# Reshaping a nanobody against HisH

The starting design is a 116-residue nanobody facing HisH, a subunit of imidazole glycerol phosphate synthase from Bacillota.

Target: MIAIIDYDAGNLKSVEKALKFIGEDAIISRDKDEILEADKVILPGVGSFGDAMSKLKKYDLVNTINDVIDKRTPFLGICLGLQLLFERSDESKGVSGLGILKGNILRIPDAPNLKIPHIGWNSLHLMNNGRLFKNIDDDEYVYFVHSYYLKAADTSIVKAVTEYSTILDVSVEKDNIFACQFHPEKSGEVGLKILKNFAEI

Starting nanobody: EVKLVESGGGLVQPGGSLRLSCAASGSIGTMYRMGWYRQTPGKQRDLVADINSDGTISYGDSVKGRFTISRDNTKNTVYLQMNSLKPEDTAVYYCYGAFPGSPIYWGQGTQVTVSS

In silico complex, binder last:
Amino acid sequence: MIAIIDYDAGNLKSVEKALKFIGEDAIISRDKDEILEADKVILPGVGSFGDAMSKLKKYDLVNTINDVIDKRTPFLGICLGLQLLFERSDESKGVSGLGILKGNILRIPDAPNLKIPHIGWNSLHLMNNGRLFKNIDDDEYVYFVHSYYLKAADTSIVKAVTEYSTILDVSVEKDNIFACQFHPEKSGEVGLKILKNFAEI
Amino acid sequence: EVKLVESGGGLVQPGGSLRLSCAASGSIGTMYRMGWYRQTPGKQRDLVADINSDGTISYGDSVKGRFTISRDNTKNTVYLQMNSLKPEDTAVYYCYGAFPGSPIYWGQGTQVTVSS
């Protein structure tokens, strides 16, 4: 059973549908006991860093997430859910994130003939033998929609990067913590393989 | 356009040392990240060491304590001091550089072979 954390963020149904399509049981929940009893946990997210942190605090989910991680339950952050794992974001200055991983969330730098936000399909450059990317080839395409990106402090945890304006750290893995900036639930066959790899951890 | 100029590498006995260097030249902004990855045939590139723009250093687990990355603060140049070399350090070592508003740049790679 995979629990999808519901803190009033949209797109929960897309993640649930993708998991069910690959044969995994999923539940959308904000109940502490249901989340803590799950075999695996997914933190999705859309919208601003500050609003998301406010909602996590409102529903008393910060402690629940910390407890999940302390139990060594496999944990996946998707899109904004990746960003929330870090200490802070330029999107919402003065707001502390979950602070579980070290790094900065920065605005994608402007570049000639590039639009921000980064919207669309882009290729992955795989490194450091990520478990999410088992049997996935380098240069496969996944779907992005974001204006802010991770610059990891410890690059040994970075398992995939992409190029858009600069190098963007787009997937990390440390212990039981997994995260991706792209949307595997919207990334076709490659995205479903990534979700299947997470489900099989 | 950015160009990475690598130097160093070669054949060395186990326990020996090598020093690699990589200089970025061309019209570039301030360095975001520079460093080294290594690759053996049929495997993904593995982090050796890199430096972020704020000076934060990362090492791959297999090289911690043996390798040291450093930066020339007046240039976009990084150095990799490789000590206590082992046969498993044998690989092609690629310099890479990431700069604001530019793609990722990779060097041509330099072979390091650790063999008696």

Numbering runs sequentially along each chain, without an antibody scheme. The nanobody's framework lies against the target loop around Met127, while CDR1 and CDR2 meet the region around Lys151 and Thr155, and CDR3 reaches Glu163 and Ile167.

All structures and binding outcomes here are computational estimates, and none has been measured. Each variant is compared with the baseline, the best design so far. Changed residues belong to the nanobody, and the residues they contact belong to the target.

## Pro100Val

Problem: Pro100 in CDR3 only grazes target Ser165. What does valine do here?

Solution: The variant is predicted to bind more tightly and becomes the baseline. Val100 brushes Ser165 and Thr166, while nanobody Arg33 loses a hydrogen bond to the Ala152 backbone. These contacts hardly explain the gain; removing proline's ring may let the loop settle better.

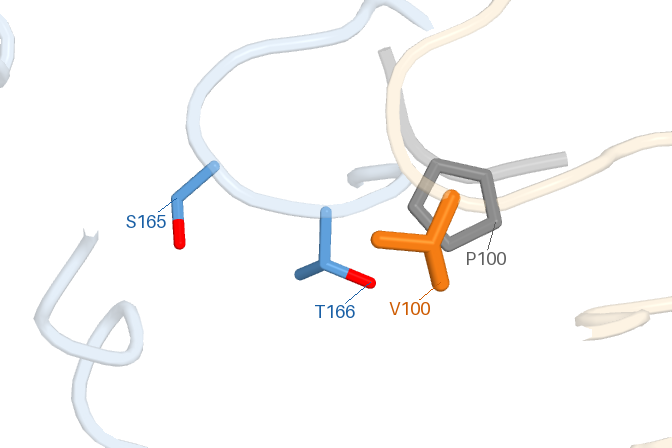
Pro100Val beside target Ser165 and Thr166, with the old side chain gray, the new one orange and target residues blue. Here and below, any dashes link polar atoms that lie close in one sampled model; some don't hold up in repeat predictions, and the text doesn't count them.

## Arg33Leu/Tyr96Arg

Problem: Arg33 in CDR1 packs against target Thr155 and forms a salt bridge with Asp169, while Tyr96 in CDR3 rests on Met127. Can the positive charge move from one position to the other?

Solution: Predicted binding is much weaker. The nanobody adopts another pose, with Leu33 against target Arg88 and Ser96, and Arg96 hydrogen-bonded to that serine. Either change could be responsible.

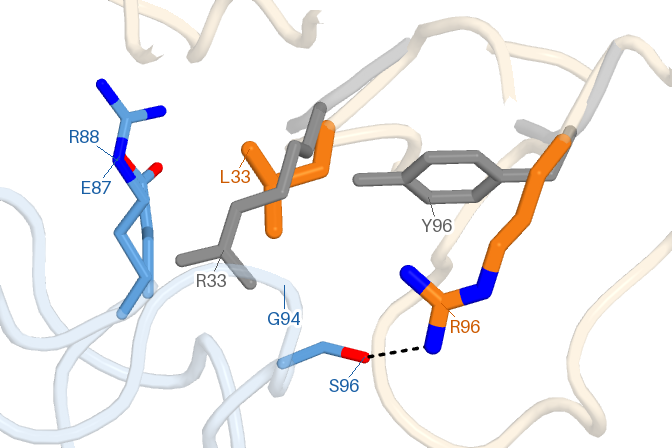
Arg33Leu/Tyr96Arg with target Arg88 and Ser96.

## Ser58Asn/Phe99Met

Problem: Ser58 in CDR2 hydrogen-bonds to the target backbone at Ala153 and Thr155, and to the Thr155 side chain. Phe99 in CDR3 skims Ile167. How do asparagine and methionine fare?

Solution: The pair comes out far behind in the prediction, with no reliable pose. Asparagine may be too long for serine's hydrogen bonds, though Met99 could also contribute.

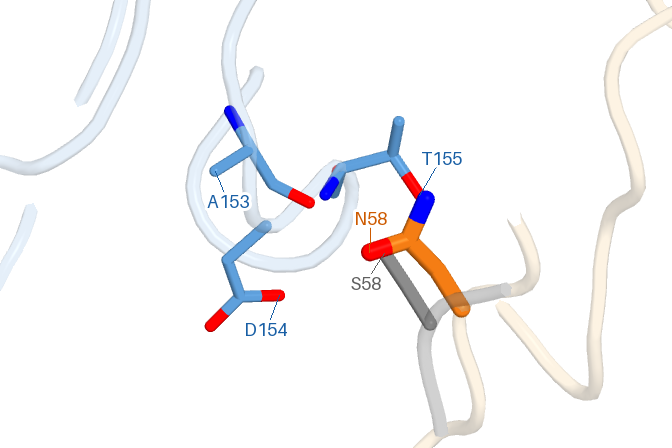
Ser58Asn with target Ala153, Asp154 and Thr155.

## Gly101Arg

Problem: Gly101 in CDR3 lightly touches target Glu163. What happens with a positive side chain near that acid?

Solution: Predicted binding is sharply reduced. Arg101 lies against Pro109 and forms no salt bridge with Glu163. The loop may need glycine's small size or backbone freedom.

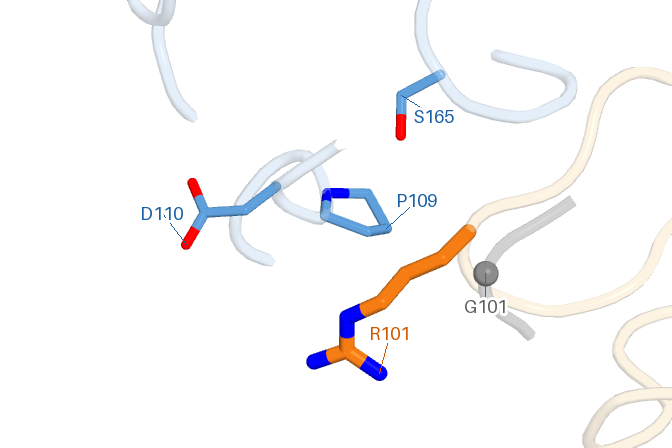
Gly101Arg with target Pro109, Asp110 and Ser165.

## Thr56Ser/Phe99Asn

Problem: Thr56 in CDR2 just reaches target Ala153, and Phe99 just reaches Ile167. Can smaller polar residues replace them?

Solution: This variant is predicted to bind far more weakly. Ser56 has no consistent partner, and Asn99 grazes Ser165. Such slight contacts explain little, although phenylalanine might support CDR3's shape.

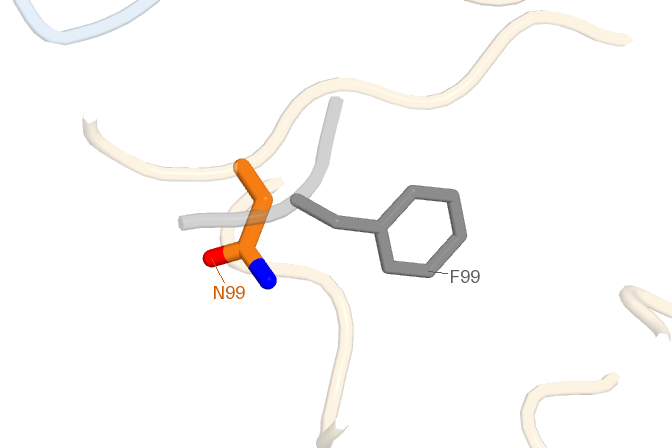
Phe99Asn, with no target residue near enough to be drawn.

## Tyr32Trp/Asn52Tyr

Problem: Tyr32 in CDR1 packs against target Lys151 and Ile167 and hydrogen-bonds to the Ile167 backbone. Asn52 in CDR2 brushes Lys151, Ala152 and Thr155. What do larger side chains bring?

Solution: Predicted binding falls steeply, and no convincing pose emerges. Two bulky rings may crowd the area around Lys151.

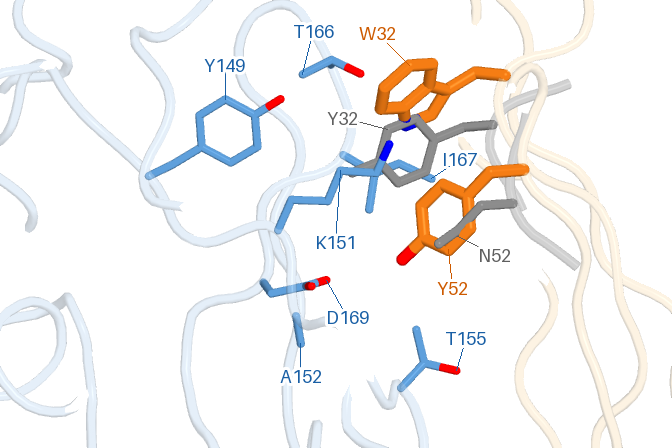
Tyr32Trp/Asn52Tyr with target Lys151, Ala152, Thr155 and Ile167.

## Tyr32Asp/Ile104Pro

Problem: Tyr32 lies against target Lys151 and Ile167, and Ile104 in CDR3 against His125, Val161 and Ile167. How do aspartate and proline compare?

Solution: They come out far behind in the prediction, and the pose is uncertain. Aspartate is a poor partner for nonpolar Ile167, and proline restricts the backbone, so either could be at fault.

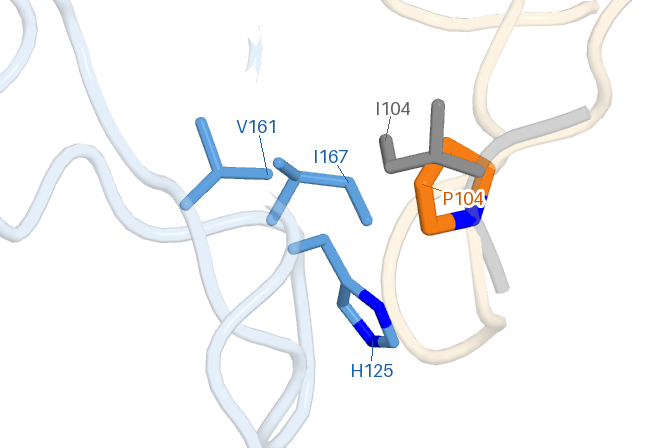
Ile104Pro with target His125, Val161 and Ile167.

## Asp54Tyr

Problem: Asp54 in CDR2 has no lasting contact with the target. What does tyrosine make of this position?

Solution: Predicted binding is weaker. Tyr54 hydrogen-bonds to Glu163 and packs against it, Ser165, Thr166 and Ile167, but in a different pose. The new contacts apparently do not make up for leaving the original arrangement.

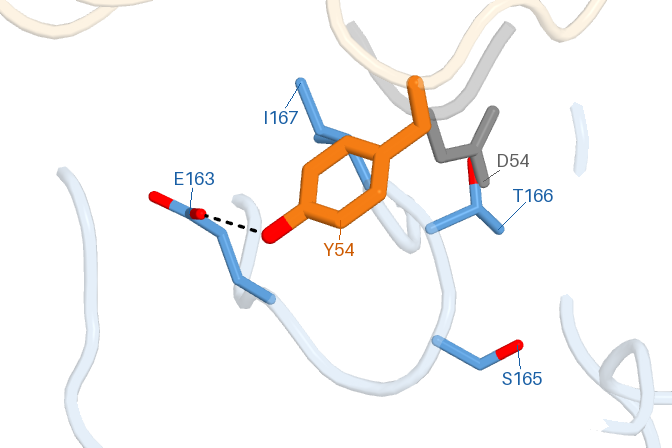
Asp54Tyr with target Glu163, Ser165, Thr166 and Ile167.

## Arg33Tyr/Ser58Thr

Problem: Arg33 pairs with target Asp169, and Ser58 hydrogen-bonds to Ala153 and Thr155. Can tyrosine and threonine take over?

Solution: Predicted binding is greatly reduced, with no dependable pose. Threonine keeps a hydroxyl but adds a methyl group, while tyrosine cannot form the salt bridge. Their effects cannot be separated here.

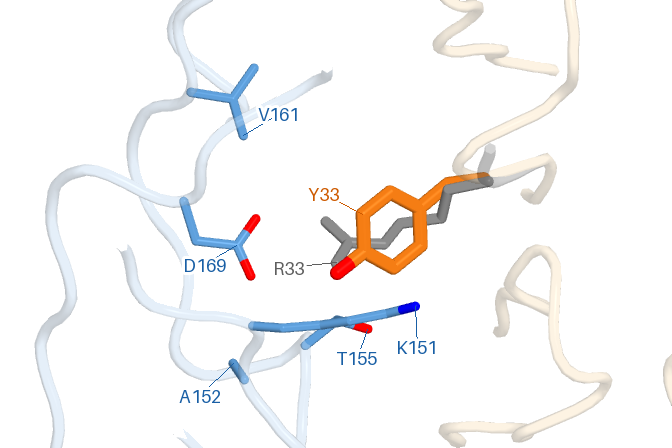
Arg33Tyr with target Thr155, Val161 and Asp169.

## Asn52Tyr/Ser58Val

Problem: Asn52 lightly touches target Lys151, Ala152 and Thr155, while Ser58 hydrogen-bonds to Ala153 and Thr155. What follows from making both more hydrophobic?

Solution: The variant is predicted to bind much more weakly. Tyr52 packs against Lys151 and Thr155 and hydrogen-bonds to the Ala152 backbone, but Val58 only rests on Asp154. Nanobody Arg33 also trades its Thr155 packing for Ile167. Losing serine's hydrogen bonds plausibly outweighs the additions.

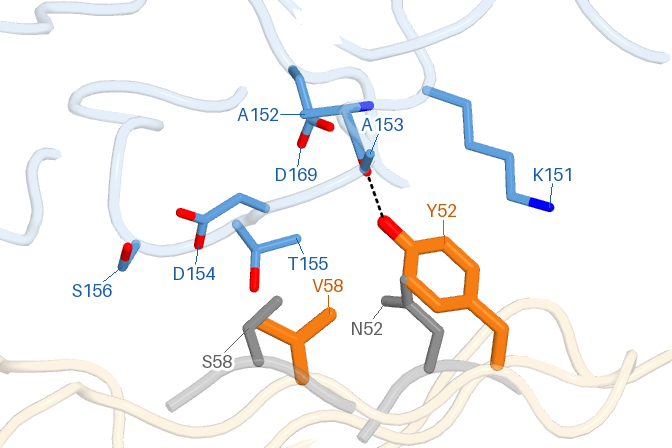
Asn52Tyr/Ser58Val with target Lys151, Ala152, Asp154 and Thr155.

## Arg33Ala/Pro103Tyr

Problem: Arg33 holds the salt bridge to target Asp169, and Pro103 in CDR3 skims His125 and Glu163. What if the first shrinks and the second grows?

Solution: The prediction puts this variant far behind and yields no trustworthy pose. The missing charge is a likely cause, though tyrosine's bulk may also matter.

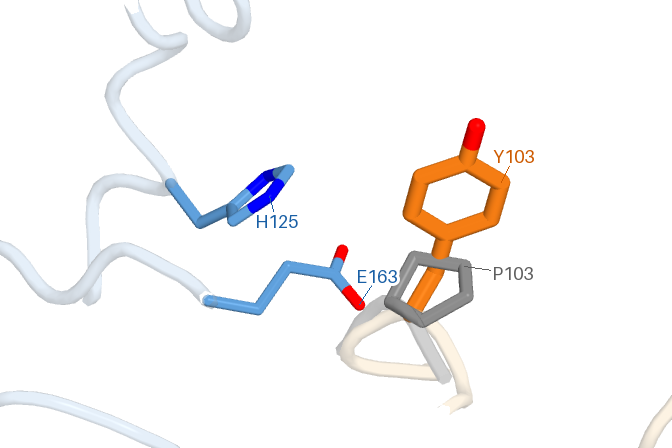
Pro103Tyr with target His125 and Glu163.

## Pro103Ala/Ile104Leu

Problem: Pro103 grazes target His125 and Glu163, and Ile104 packs against His125, Val161 and Ile167. How do alanine and leucine fit?

Solution: Predicted binding is improved, and both changes enter the baseline. The Ala103 backbone hydrogen-bonds to Glu163, Leu104 lies against His125 and Met127, and nanobody Val100 now packs against Thr166. Alanine supplies a backbone NH that proline lacks, which may help, but neither change is tested alone.

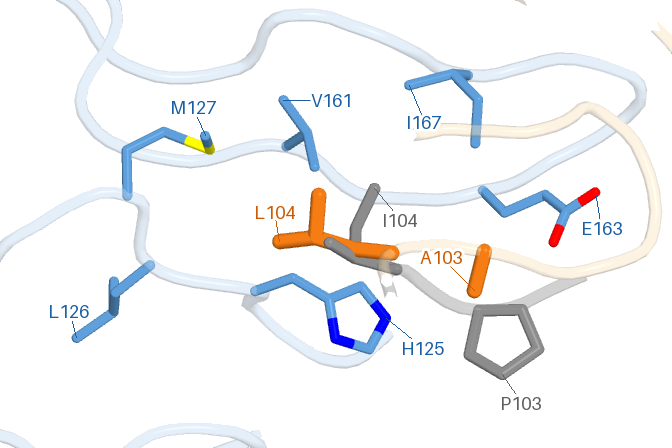
Pro103Ala/Ile104Leu with target His125, Met127 and Glu163.

## Tyr32His/Asn52Gln

Problem: In this baseline, Tyr32 packs against target Lys151 and Ile167, and Asn52 against Lys151. What do a smaller ring and a longer amide do?

Solution: The pair comes out ahead in the prediction and is carried forward. His32 keeps the Ile167 contact. Gln52 hydrogen-bonds to Lys151 and the Ala152 backbone and packs against Thr155, while nanobody Asp54 gains a salt bridge with Lys151. Together, the changes may give this lysine better polar surroundings.

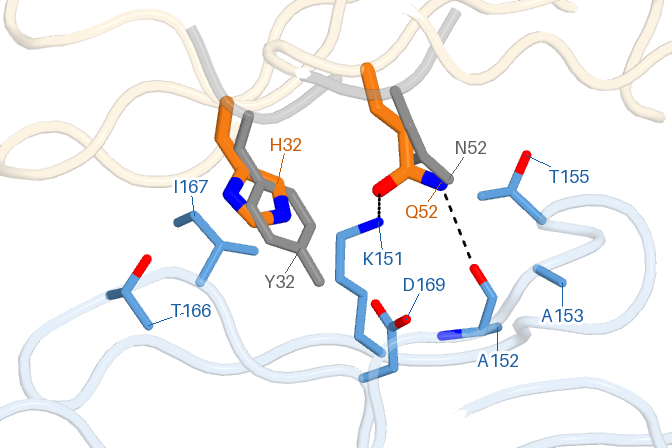
Tyr32His/Asn52Gln with target Lys151, Ala152, Thr155 and Ile167.

## Ser58Leu

Problem: Ser58 still hydrogen-bonds to target Ala153 and Thr155. Can leucine stand in for it?

Solution: Predicted binding is far weaker. The pose changes, placing Leu58 against His125 and Met127. This single change suggests that the original site needs a small hydroxyl side chain, consistent with every earlier replacement here.

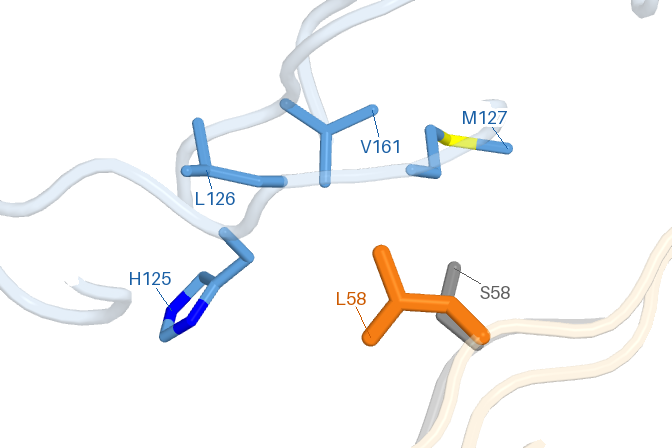
Ser58Leu with target His125 and Met127.

## Tyr96Gln

Problem: Tyr96 rests on target Met127. How does a flexible amide compare with the ring?

Solution: The variant is predicted to bind much more weakly. Gln96 only brushes Met127, and nanobody Tyr37 loses its packing there. Nanobody Gln44 and Arg45 also lose hydrogen bonds to the backbone of Gly130 and Leu126, respectively. The ring probably helps seat the framework against this loop.

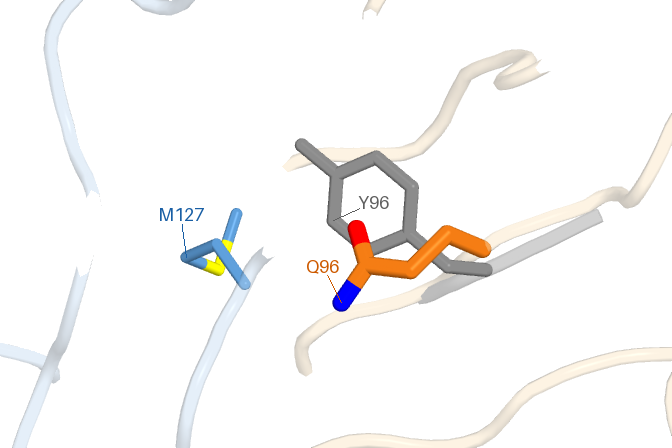
Tyr96Gln with target Met127.

## Gln52Arg/Leu104Pro

Problem: Gln52 hydrogen-bonds to target Lys151 and Ala152, and Leu104 packs against His125 and Met127. What do arginine and proline do in their place?

Solution: Predicted binding is greatly reduced, and no pose is well supported. Arginine may repel Lys151, while proline may distort CDR3. Proline at 104 has only appeared alongside another change, so its share remains uncertain.

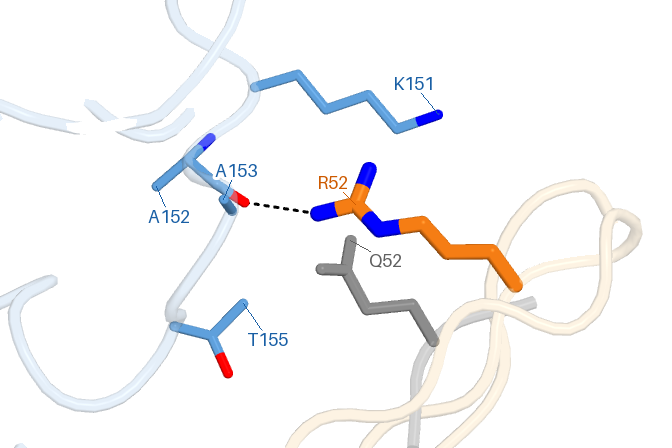
Gln52Arg with target Lys151, Ala152 and Thr155.

## Arg33Met

Problem: Arg33 packs against target Thr155 and pairs with Asp169. Is a long, uncharged side chain enough?

Solution: It comes out far behind in the prediction, without a credible pose. Methionine offers packing but no charge, so the salt bridge is probably essential. That reading also fits the leucine, tyrosine and alanine variants.

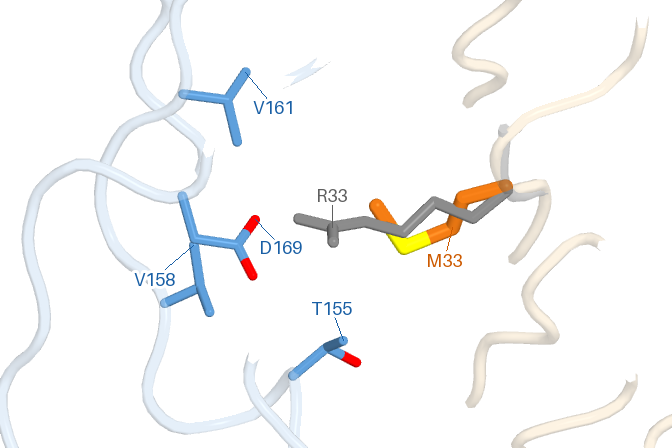
Arg33Met with target Thr155, Val161 and Asp169.

## The resulting design

The best design carries Tyr32His/Asn52Gln/Pro100Val/Pro103Ala/Ile104Leu. It is predicted to bind far more tightly than the start, with a confidently modelled interface.

Final nanobody: EVKLVESGGGLVQPGGSLRLSCAASGSIGTMHRMGWYRQTPGKQRDLVADIQSDGTISYGDSVKGRFTISRDNTKNTVYLQMNSLKPEDTAVYYCYGAFVGSALYWGQGTQVTVSS

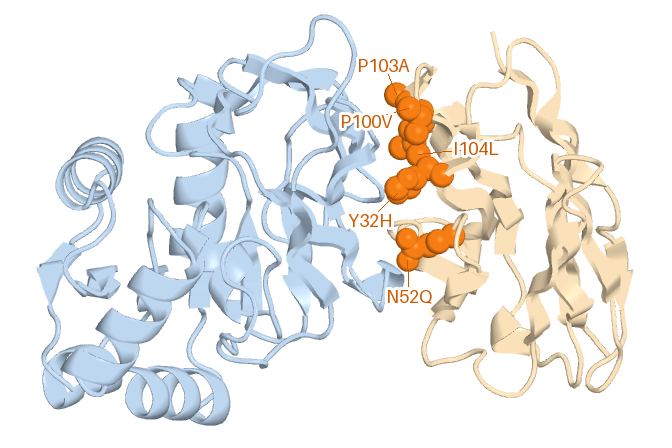
The whole final complex, with the target pale blue, the nanobody pale orange and the changed side chains as orange spheres.

## What this target wants from a binder

The predictions favor keeping three anchors: positively charged Arg33 opposite target Asp169, small polar Ser58 beside Ala153 and Thr155, and aromatic Tyr96 on Met127. A single replacement at any of these sharply weakens predicted binding.

Around target Lys151, they favor neutral Gln52 and acidic Asp54, with His32 resting on Ile167. In CDR3, they favor Val100 against Thr166, glycine at 101, Ala103 with its backbone bonded to Glu163, and hydrophobic Leu104 against His125 and Met127. The evidence for positions 32, 52, 103 and 104 comes only from paired changes.

The predictions argue against neutralizing position 33, enlarging 58, putting arginine at 101 or giving up the ring at 96. More tentatively, they disfavor bulky or positive residues at 52, proline at 104 and replacing Phe99. Extra contacts, such as those of Tyr54, bring no predicted benefit here when the nanobody leaves its pose to make them.